Scientist: The target is an AraC-type arabinose-binding/dimerisation domain-containing protein from Novosphingobium.

Target sequence: MTRTAVCIYAEADGGSRLVNLAIPLTRKVIAEDGTAHWEGIAPASIWGIASGDPNHATDWHPCGMAGLSITLEGEWEIEATDGTRRRLGPGDVLVMLDTTGTGHRSWPGGESRCLTMGVGFGEGVEDQMRALLAETLAAR

Starting minibinder: GESFNLSPKEVEEFSKEFKDFAKEKAKDKSDKKFSYKELKKIFDDYLKEGPFSEKVKKQRIFLFKFMFMFPHGFDLN

Structure prediction before any mutation:
Amino acid sequence: MTRTAVCIYAEADGGSRLVNLAIPLTRKVIAEDGTAHWEGIAPASIWGIASGDPNHATDWHPCGMAGLSITLEGEWEIEATDGTRRRLGPGDVLVMLDTTGTGHRSWPGGESRCLTMGVGFGEGVEDQMRALLAETLAAR
Amino acid sequence: GESFNLSPKEVEEFSKEFKDFAKEKAKDKSDKKFSYKELKKIFDDYLKEGPFSEKVKKQRIFLFKFMFMFPHGFDLN
Repeated sequence: MTRTAVCIYAEADGGSRLVNLAIPLTRKVIAEDGTAHWEGIAPASIWGIASGDPNHATDWHPCGMAGLSITLEGEWEIEATDGTRRRLGPGDVLVMLDTTGTGHRSWPGGESRCLTMGVGFGEGVEDQMRALLAETLAAR
Repeated sequence: GESFNLSPKEVEEFSKEFKDFAKEKAKDKSDKKFSYKELKKIFDDYLKEGPFSEKVKKQRIFLFKFMFMFPHGFDLN
């Protein structure tokens, strides 16, 4: 079972791209060294919920840290440097991996305020998500 | 990765302190958006000019990075 999220990531040339990323909703996994973990459960470094002016656009910037942006209320659009855009609304998950390069920019999707939850990845999670992204891109 | 014991008060103090610092540095840009490069430069100056310990500098850097996970960006009003 997977949950589809949108992923913003950096290319080697400094640009960014958007892709769908299928996040596994798996159960307990036992590693070869005998350690156990739950895929779909991961540590976080920080989280917060913020609302902003629904008419406030952001200029080009990389994400400050790898993590999730979860839209709780309202709608907004994110744009990658190739000009593609994705609309995010309540329940949508954005995986933010564009920690380098030009990054992304965004616009509000309407007149309502936008409420989002930000979650910084905890130890090891960024590497796991980058591996998943690499698999996703290789399968294209 | 670094972990920090951050109280809500410390987060609020950073937010207010940096917002006030940025407003003073960019008086002619009131209500205008800053580019990321402009904000990063202002933040670097904030760290340099403030009386911060190395521990507090690292905490402020962590919080600054976290601010860029939100679609509303940074607003000086």

Colleague: All structures and binding effects here are computed estimates that only experiments could confirm.

Scientist: The first candidate changes the binder with K33R, F70L and F74M. K33 rests on target H56, F70 covers target G48, I49, A50 and G118, and F74 has no steady contact.

Colleague: It ranks worse. L70 keeps only A50, R33 grazes target H56 and A57, and M74 finds no partner. Binder M69 also loses target M96, and binder H72 its backbone hydrogen bond to H56. Leucine may cover this flat, glycine-rich patch less well than a ring.

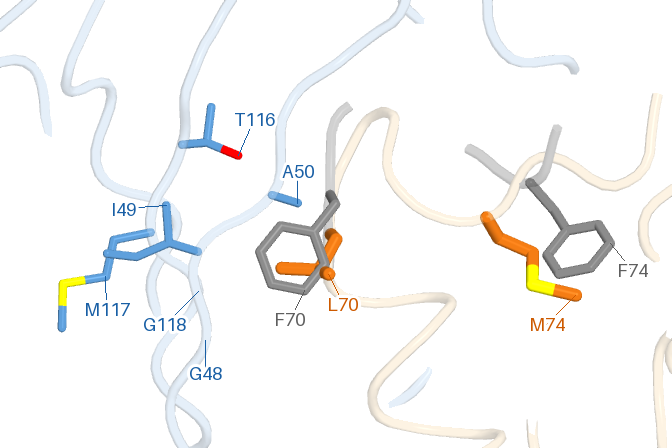
F70L and F74M near target G48, I49, A50 and G118, with old side chains gray, new ones orange and target residues blue. In every panel, a dashed line is a polar contact in that particular model; the text counts only contacts that most of the models share.

Scientist: What about F62M, F66N and F70Y? In the binder's third helix, F62 contacts target S45, I46 and M65, while F66 lies across target I46, W47, G48, M65 and G118.

Colleague: The calculation strongly disfavors it and gives no reliable placement. Putting polar asparagine against that hydrophobic surface is a plausible cost, though the changes cannot be separated.

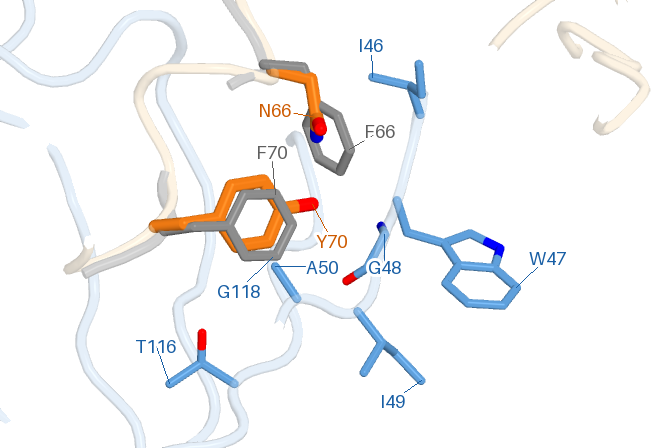
F70Y and F66N beside target I46, W47, G48 and A50.

Scientist: And S35E, Y36T and F62H? Binder S35 brushes target D59, and Y36, in the second helix, leans on target H61 and P62.

Colleague: Predicted affinity decreases, and the binding position becomes uncertain. Two large aromatics give way to smaller, more polar residues, probably reducing packing.

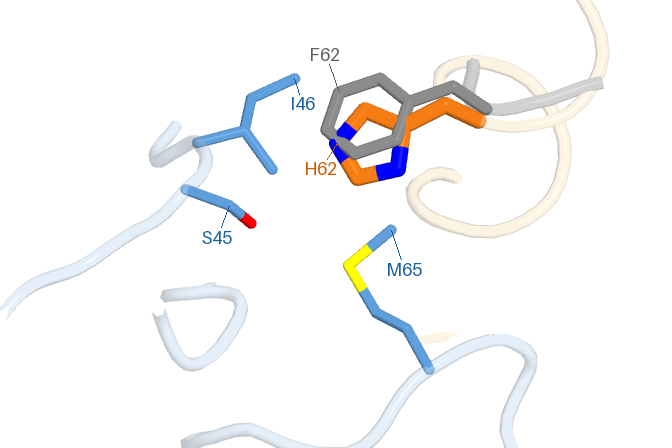
F62H with target S45, I46 and M65.

Scientist: Suppose K33V, Y36N and F70M replace the binder residues touching target H56, the H61 loop and the G48 strand, respectively.

Colleague: That scores below the parent sequence, with no trustworthy pose. Neither asparagine nor methionine offers a broad, rigid ring, which may account for it.

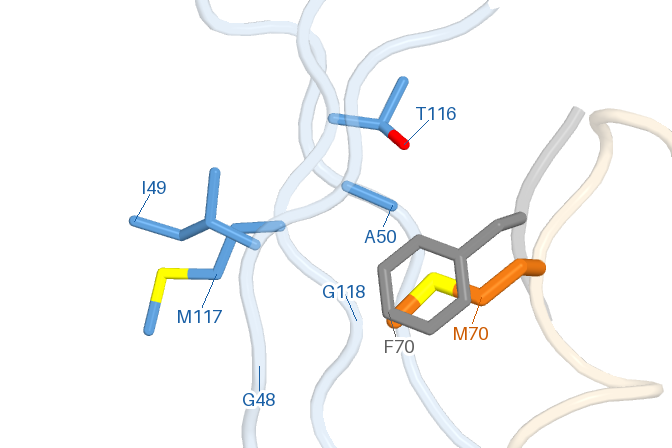
F70M beside target G48, I49, A50 and G118.

Scientist: How do F62Q, M69A and G73T fare? Besides F62's patch around target I46, this involves M69, which reaches target M65, G67, L68, M96, V119 and G120, and G73, which skims target T58.

Colleague: The modelled interaction gets weaker and the arrangement is unresolved. Alanine would probably leave empty the space that methionine fills.

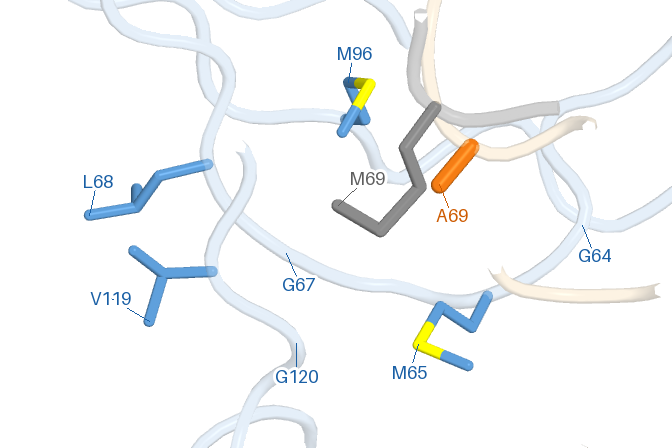
M69A among target M65, G67, L68 and M96.

Scientist: What does H72F do alone? This binder loop histidine lies on target A50, S51 and G52, with a backbone hydrogen bond to target H56.

Colleague: Predicted affinity increases, so this becomes the parent sequence. F72 keeps that packing and adds target C114. The H56 bond goes, as do binder P71's backbone bond to target S106 and M69's contacts with target V119 and G120. A nonpolar ring apparently suits these small residues enough to outweigh the losses.

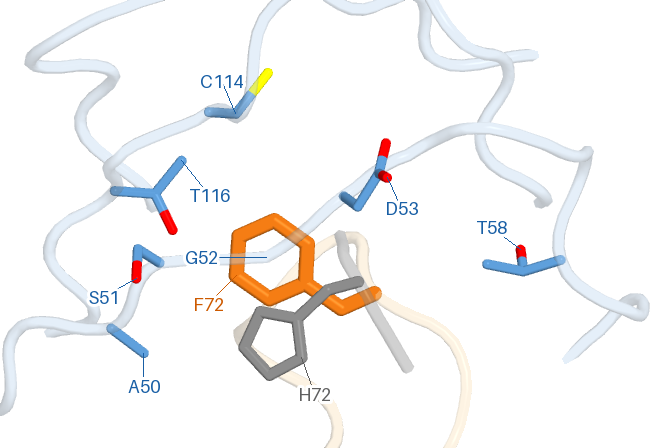
H72F near target A50, S51, G52 and C114.

Scientist: Next are L63F, K65P and F66Y, all in the binder's third helix. L63 grazes target I46, K65 rests on target G64, and F66 covers the I46 to G48 stretch.

Colleague: It ranks far worse, without a dependable pose. Proline lacks the backbone NH that a helix relies on, making K65P a suspect.

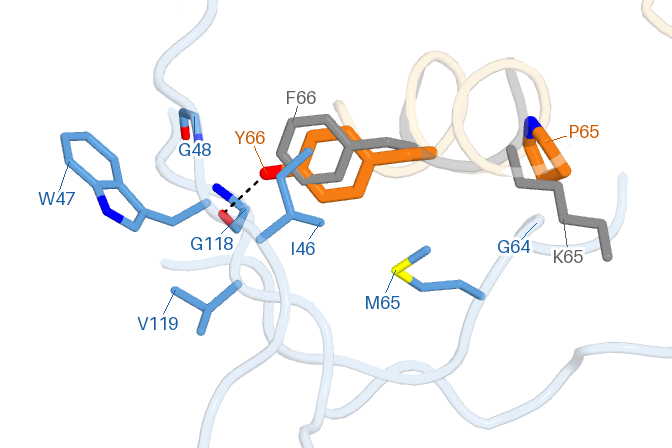
F66Y and K65P with target I46, W47, G48 and G64.

Scientist: What about F66R, F70Y and F72L? Those binder rings cover the target strand from I46 to G52, plus G118 and C114.

Colleague: It scores far below the parent sequence, and its placement is unclear. Burying arginine's charge is probably costly, and leucine may fill less of F72's site.

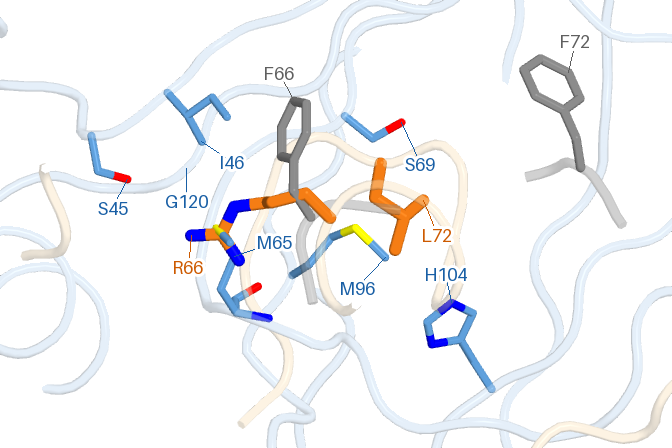
F72L and F66R laid onto the earlier design's pose, with target S45, I46, M65 and M96.

Scientist: And F34L, R60Y and F68M? Of these binder residues, only F68 has a steady contact, with target H61.

Colleague: The calculation favors it, and all three carry forward. M68 packs against H61 and adds a backbone hydrogen bond to it, while L34 and Y60 make no lasting contact. Binder F4 gains target I46, and F62 loses target S45. Flexible methionine may let the helix settle better, but no change is isolated.

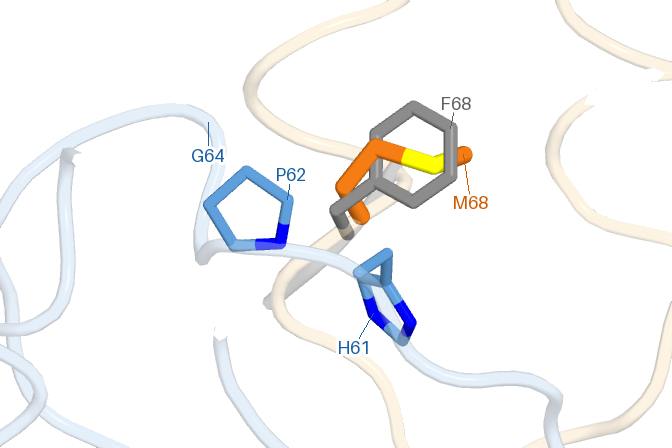
F68M beside target H61, P62 and G64.

Scientist: Consider K33Q, K65T and G73N. The binder lysines touch target H56 and G64, respectively, and G73 skims target H56, A57 and T58.

Colleague: Predicted affinity decreases sharply, with no convincing pose. Threonine suits helices poorly, and the loop may need glycine's flexibility, but both explanations are tentative.

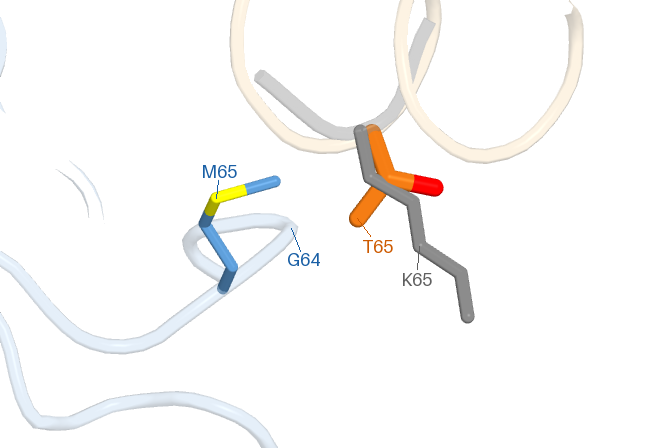
K65T laid onto the earlier design's pose, near target G64 and M65.

Scientist: What about F66Y by itself, where the binder ring meets target I46, W47, G48, M65 and G118?

Colleague: It ranks about the same, so F66 stays. Tyrosine hydrogen-bonds to the backbone of G48 and G118, but both it and binder F70 lose their packing on G48. The gains and losses may cancel. This also suggests that K65P or L63F drove the earlier drop.

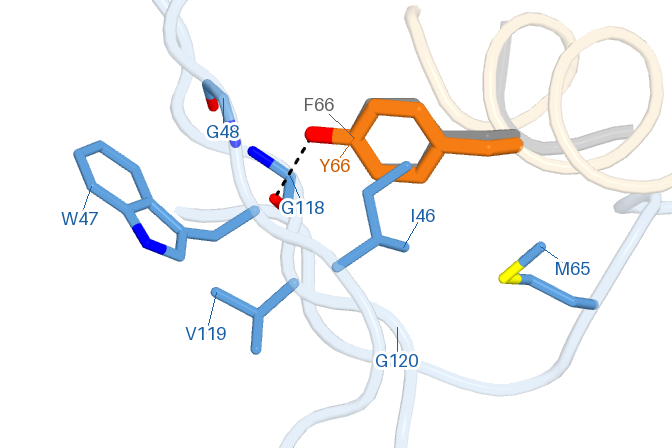
F66Y near target I46, W47, G48 and G118.

Scientist: How about E13K, K32S and K33Y? E13, in the binder's first helix, and K32 have no steady partners, while K33 touches target H56.

Colleague: The modelled interaction gets stronger, giving a new parent sequence. Yet none of the new residues holds a contact, and binder Y36 loses a backbone hydrogen bond to target D59. The contacts don't explain this gain.

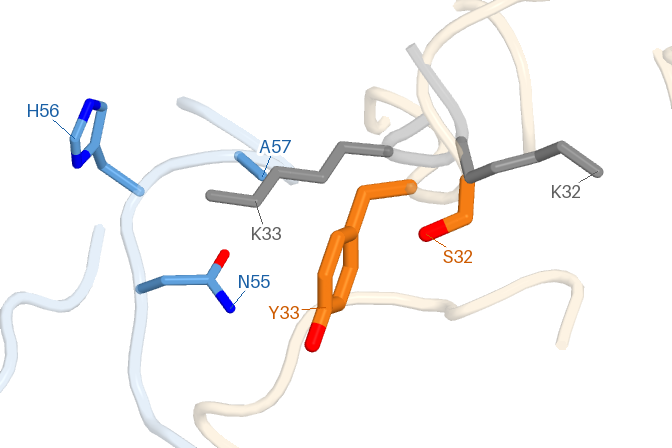
K33Y and K32S near target N55, H56 and A57.

Scientist: Then L34V, S35N and F72N? Binder L34 and S35 brush target T58, and F72 now spans target A50 through P54, plus C114.

Colleague: That is disfavored by the calculation. N72 retains only G52, V34 has no stable partner, and N35 grazes target D59. Losing the ring's coverage is the likeliest cause, consistent with the gain from H72F.

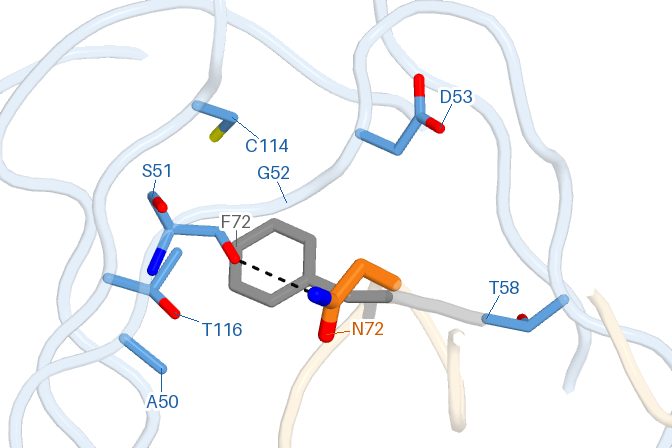
F72N with target A50, S51, G52 and C114.

Scientist: What does L63Y do, given that this binder leucine only grazes target I46?

Colleague: Predicted affinity is essentially unchanged, and L63 stays. Tyrosine makes no steady contact, so the position seems peripheral.

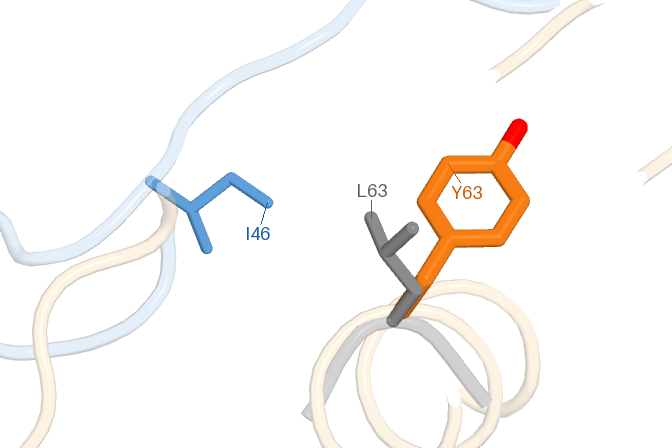
L63Y beside target I46.

Scientist: Take K65R, M69F and P71N. K65 meets target G64, M69 contacts target M65, G67, L68 and M96, and P71 sits against target W76 and T116.

Colleague: The modelled interaction gets much weaker, despite added contacts. R65 keeps G64, and F69 adds target S69 and G118. N71 keeps W76, loses T116 and hydrogen-bonds to target H104 and S106, while binder M68 stops packing on target H61. Perhaps the ring crowds methionine's space, or the loop needs proline's rigidity.

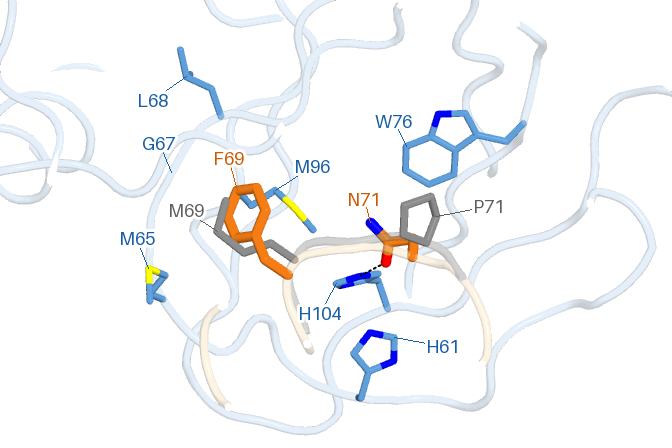
M69F and P71N among target M65, L68, W76, M96 and H104.

Scientist: And L34E alone, at the binder loop position that brushes target T58?

Colleague: It scores below the parent sequence. E34 grazes target D59, and packing on target H61 passes from binder M68 to F74. Repulsion between the acidic side chains could be shifting the loop.

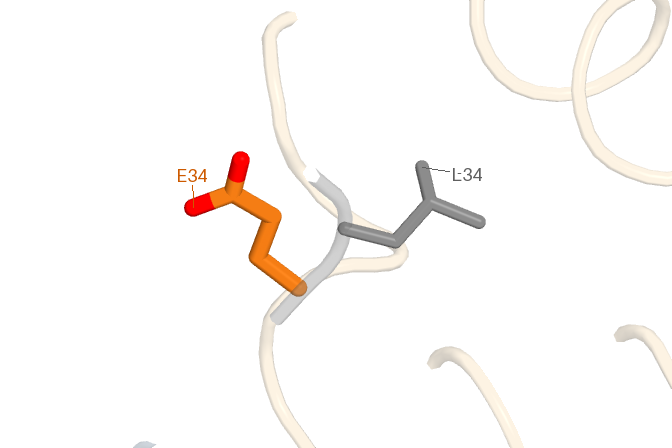
L34E, with no target residue close enough to be drawn.

Scientist: What about L34F, F62W and F66Y? L34 skims target T58, F62 contacts target I46 and M65, and F66 covers the I46 to G48 stretch.

Colleague: It ranks far worse. F34 has no steady contact, W62 adds target S45, and Y66 again bonds to the target backbone at G48 and G118. Binder S3 gains S45, but binder F4, M68 and F70 lose their packing on target I46, H61 and G48, respectively. Since F66Y alone was neutral, tryptophan's bulk or the return of F34 seems more likely responsible.

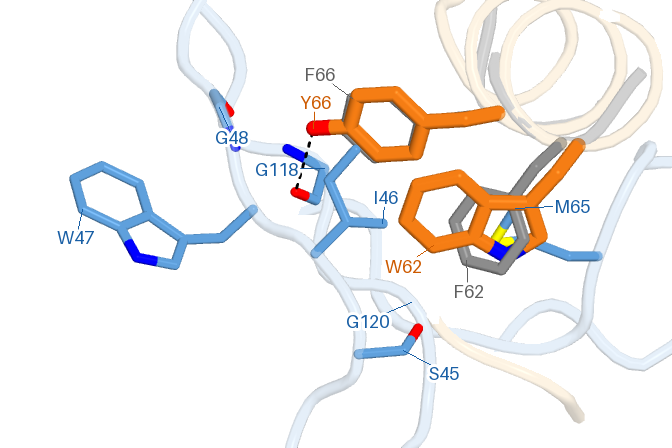
F66Y and F62W with target S45, I46, G48, M65 and G118.

Scientist: Which design comes out best overall?

Colleague: The one carrying E13K, K32S, K33Y, F34L, R60Y, F68M and H72F. It ranks far better than the start, with a confidently predicted interface.

Final sequence: GESFNLSPKEVEKFSKEFKDFAKEKAKDKSDSYLSYKELKKIFDDYLKEGPFSEKVKKQYIFLFKFMMMFPFGFDLN

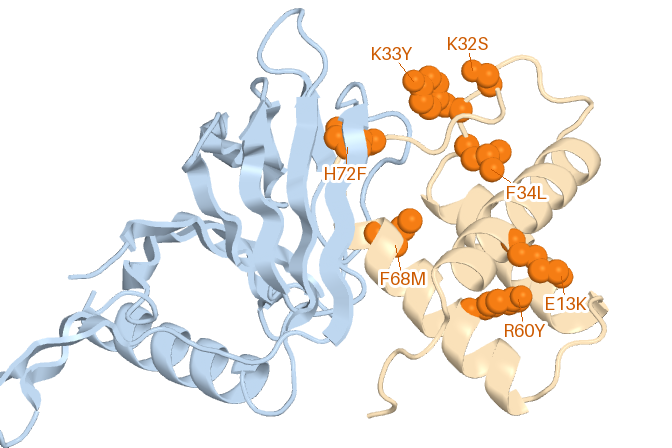
The whole final complex, with the target pale blue, the binder pale orange and side chains that differ from the start as orange spheres.

Scientist: So what does this target want from a binder?

Colleague: The predictions favor hydrophobic coverage of its glycine-rich strands. That means phenylalanine at binder positions 62, 66, 70 and 72, following the target from I46 to P54, with tyrosine tolerated at 66. The clearest evidence is for F72, whose gain comes from a single change. The best design also sets M69 against target L68 and M96, and P71 against target W76. Binder Y36, K65 and M68 hold the target loop from H61 to G64, and F4 adds packing on target I46.

The calculations disfavor candidates with small or strongly polar replacements for the central hydrophobic residues, proline in the third helix, or an acid at binder position 34. Extra bulk at 62 or 69 also looks risky, although most of these warnings rest on combined changes. Added contacts or hydrogen bonds alone do not guarantee higher predicted affinity.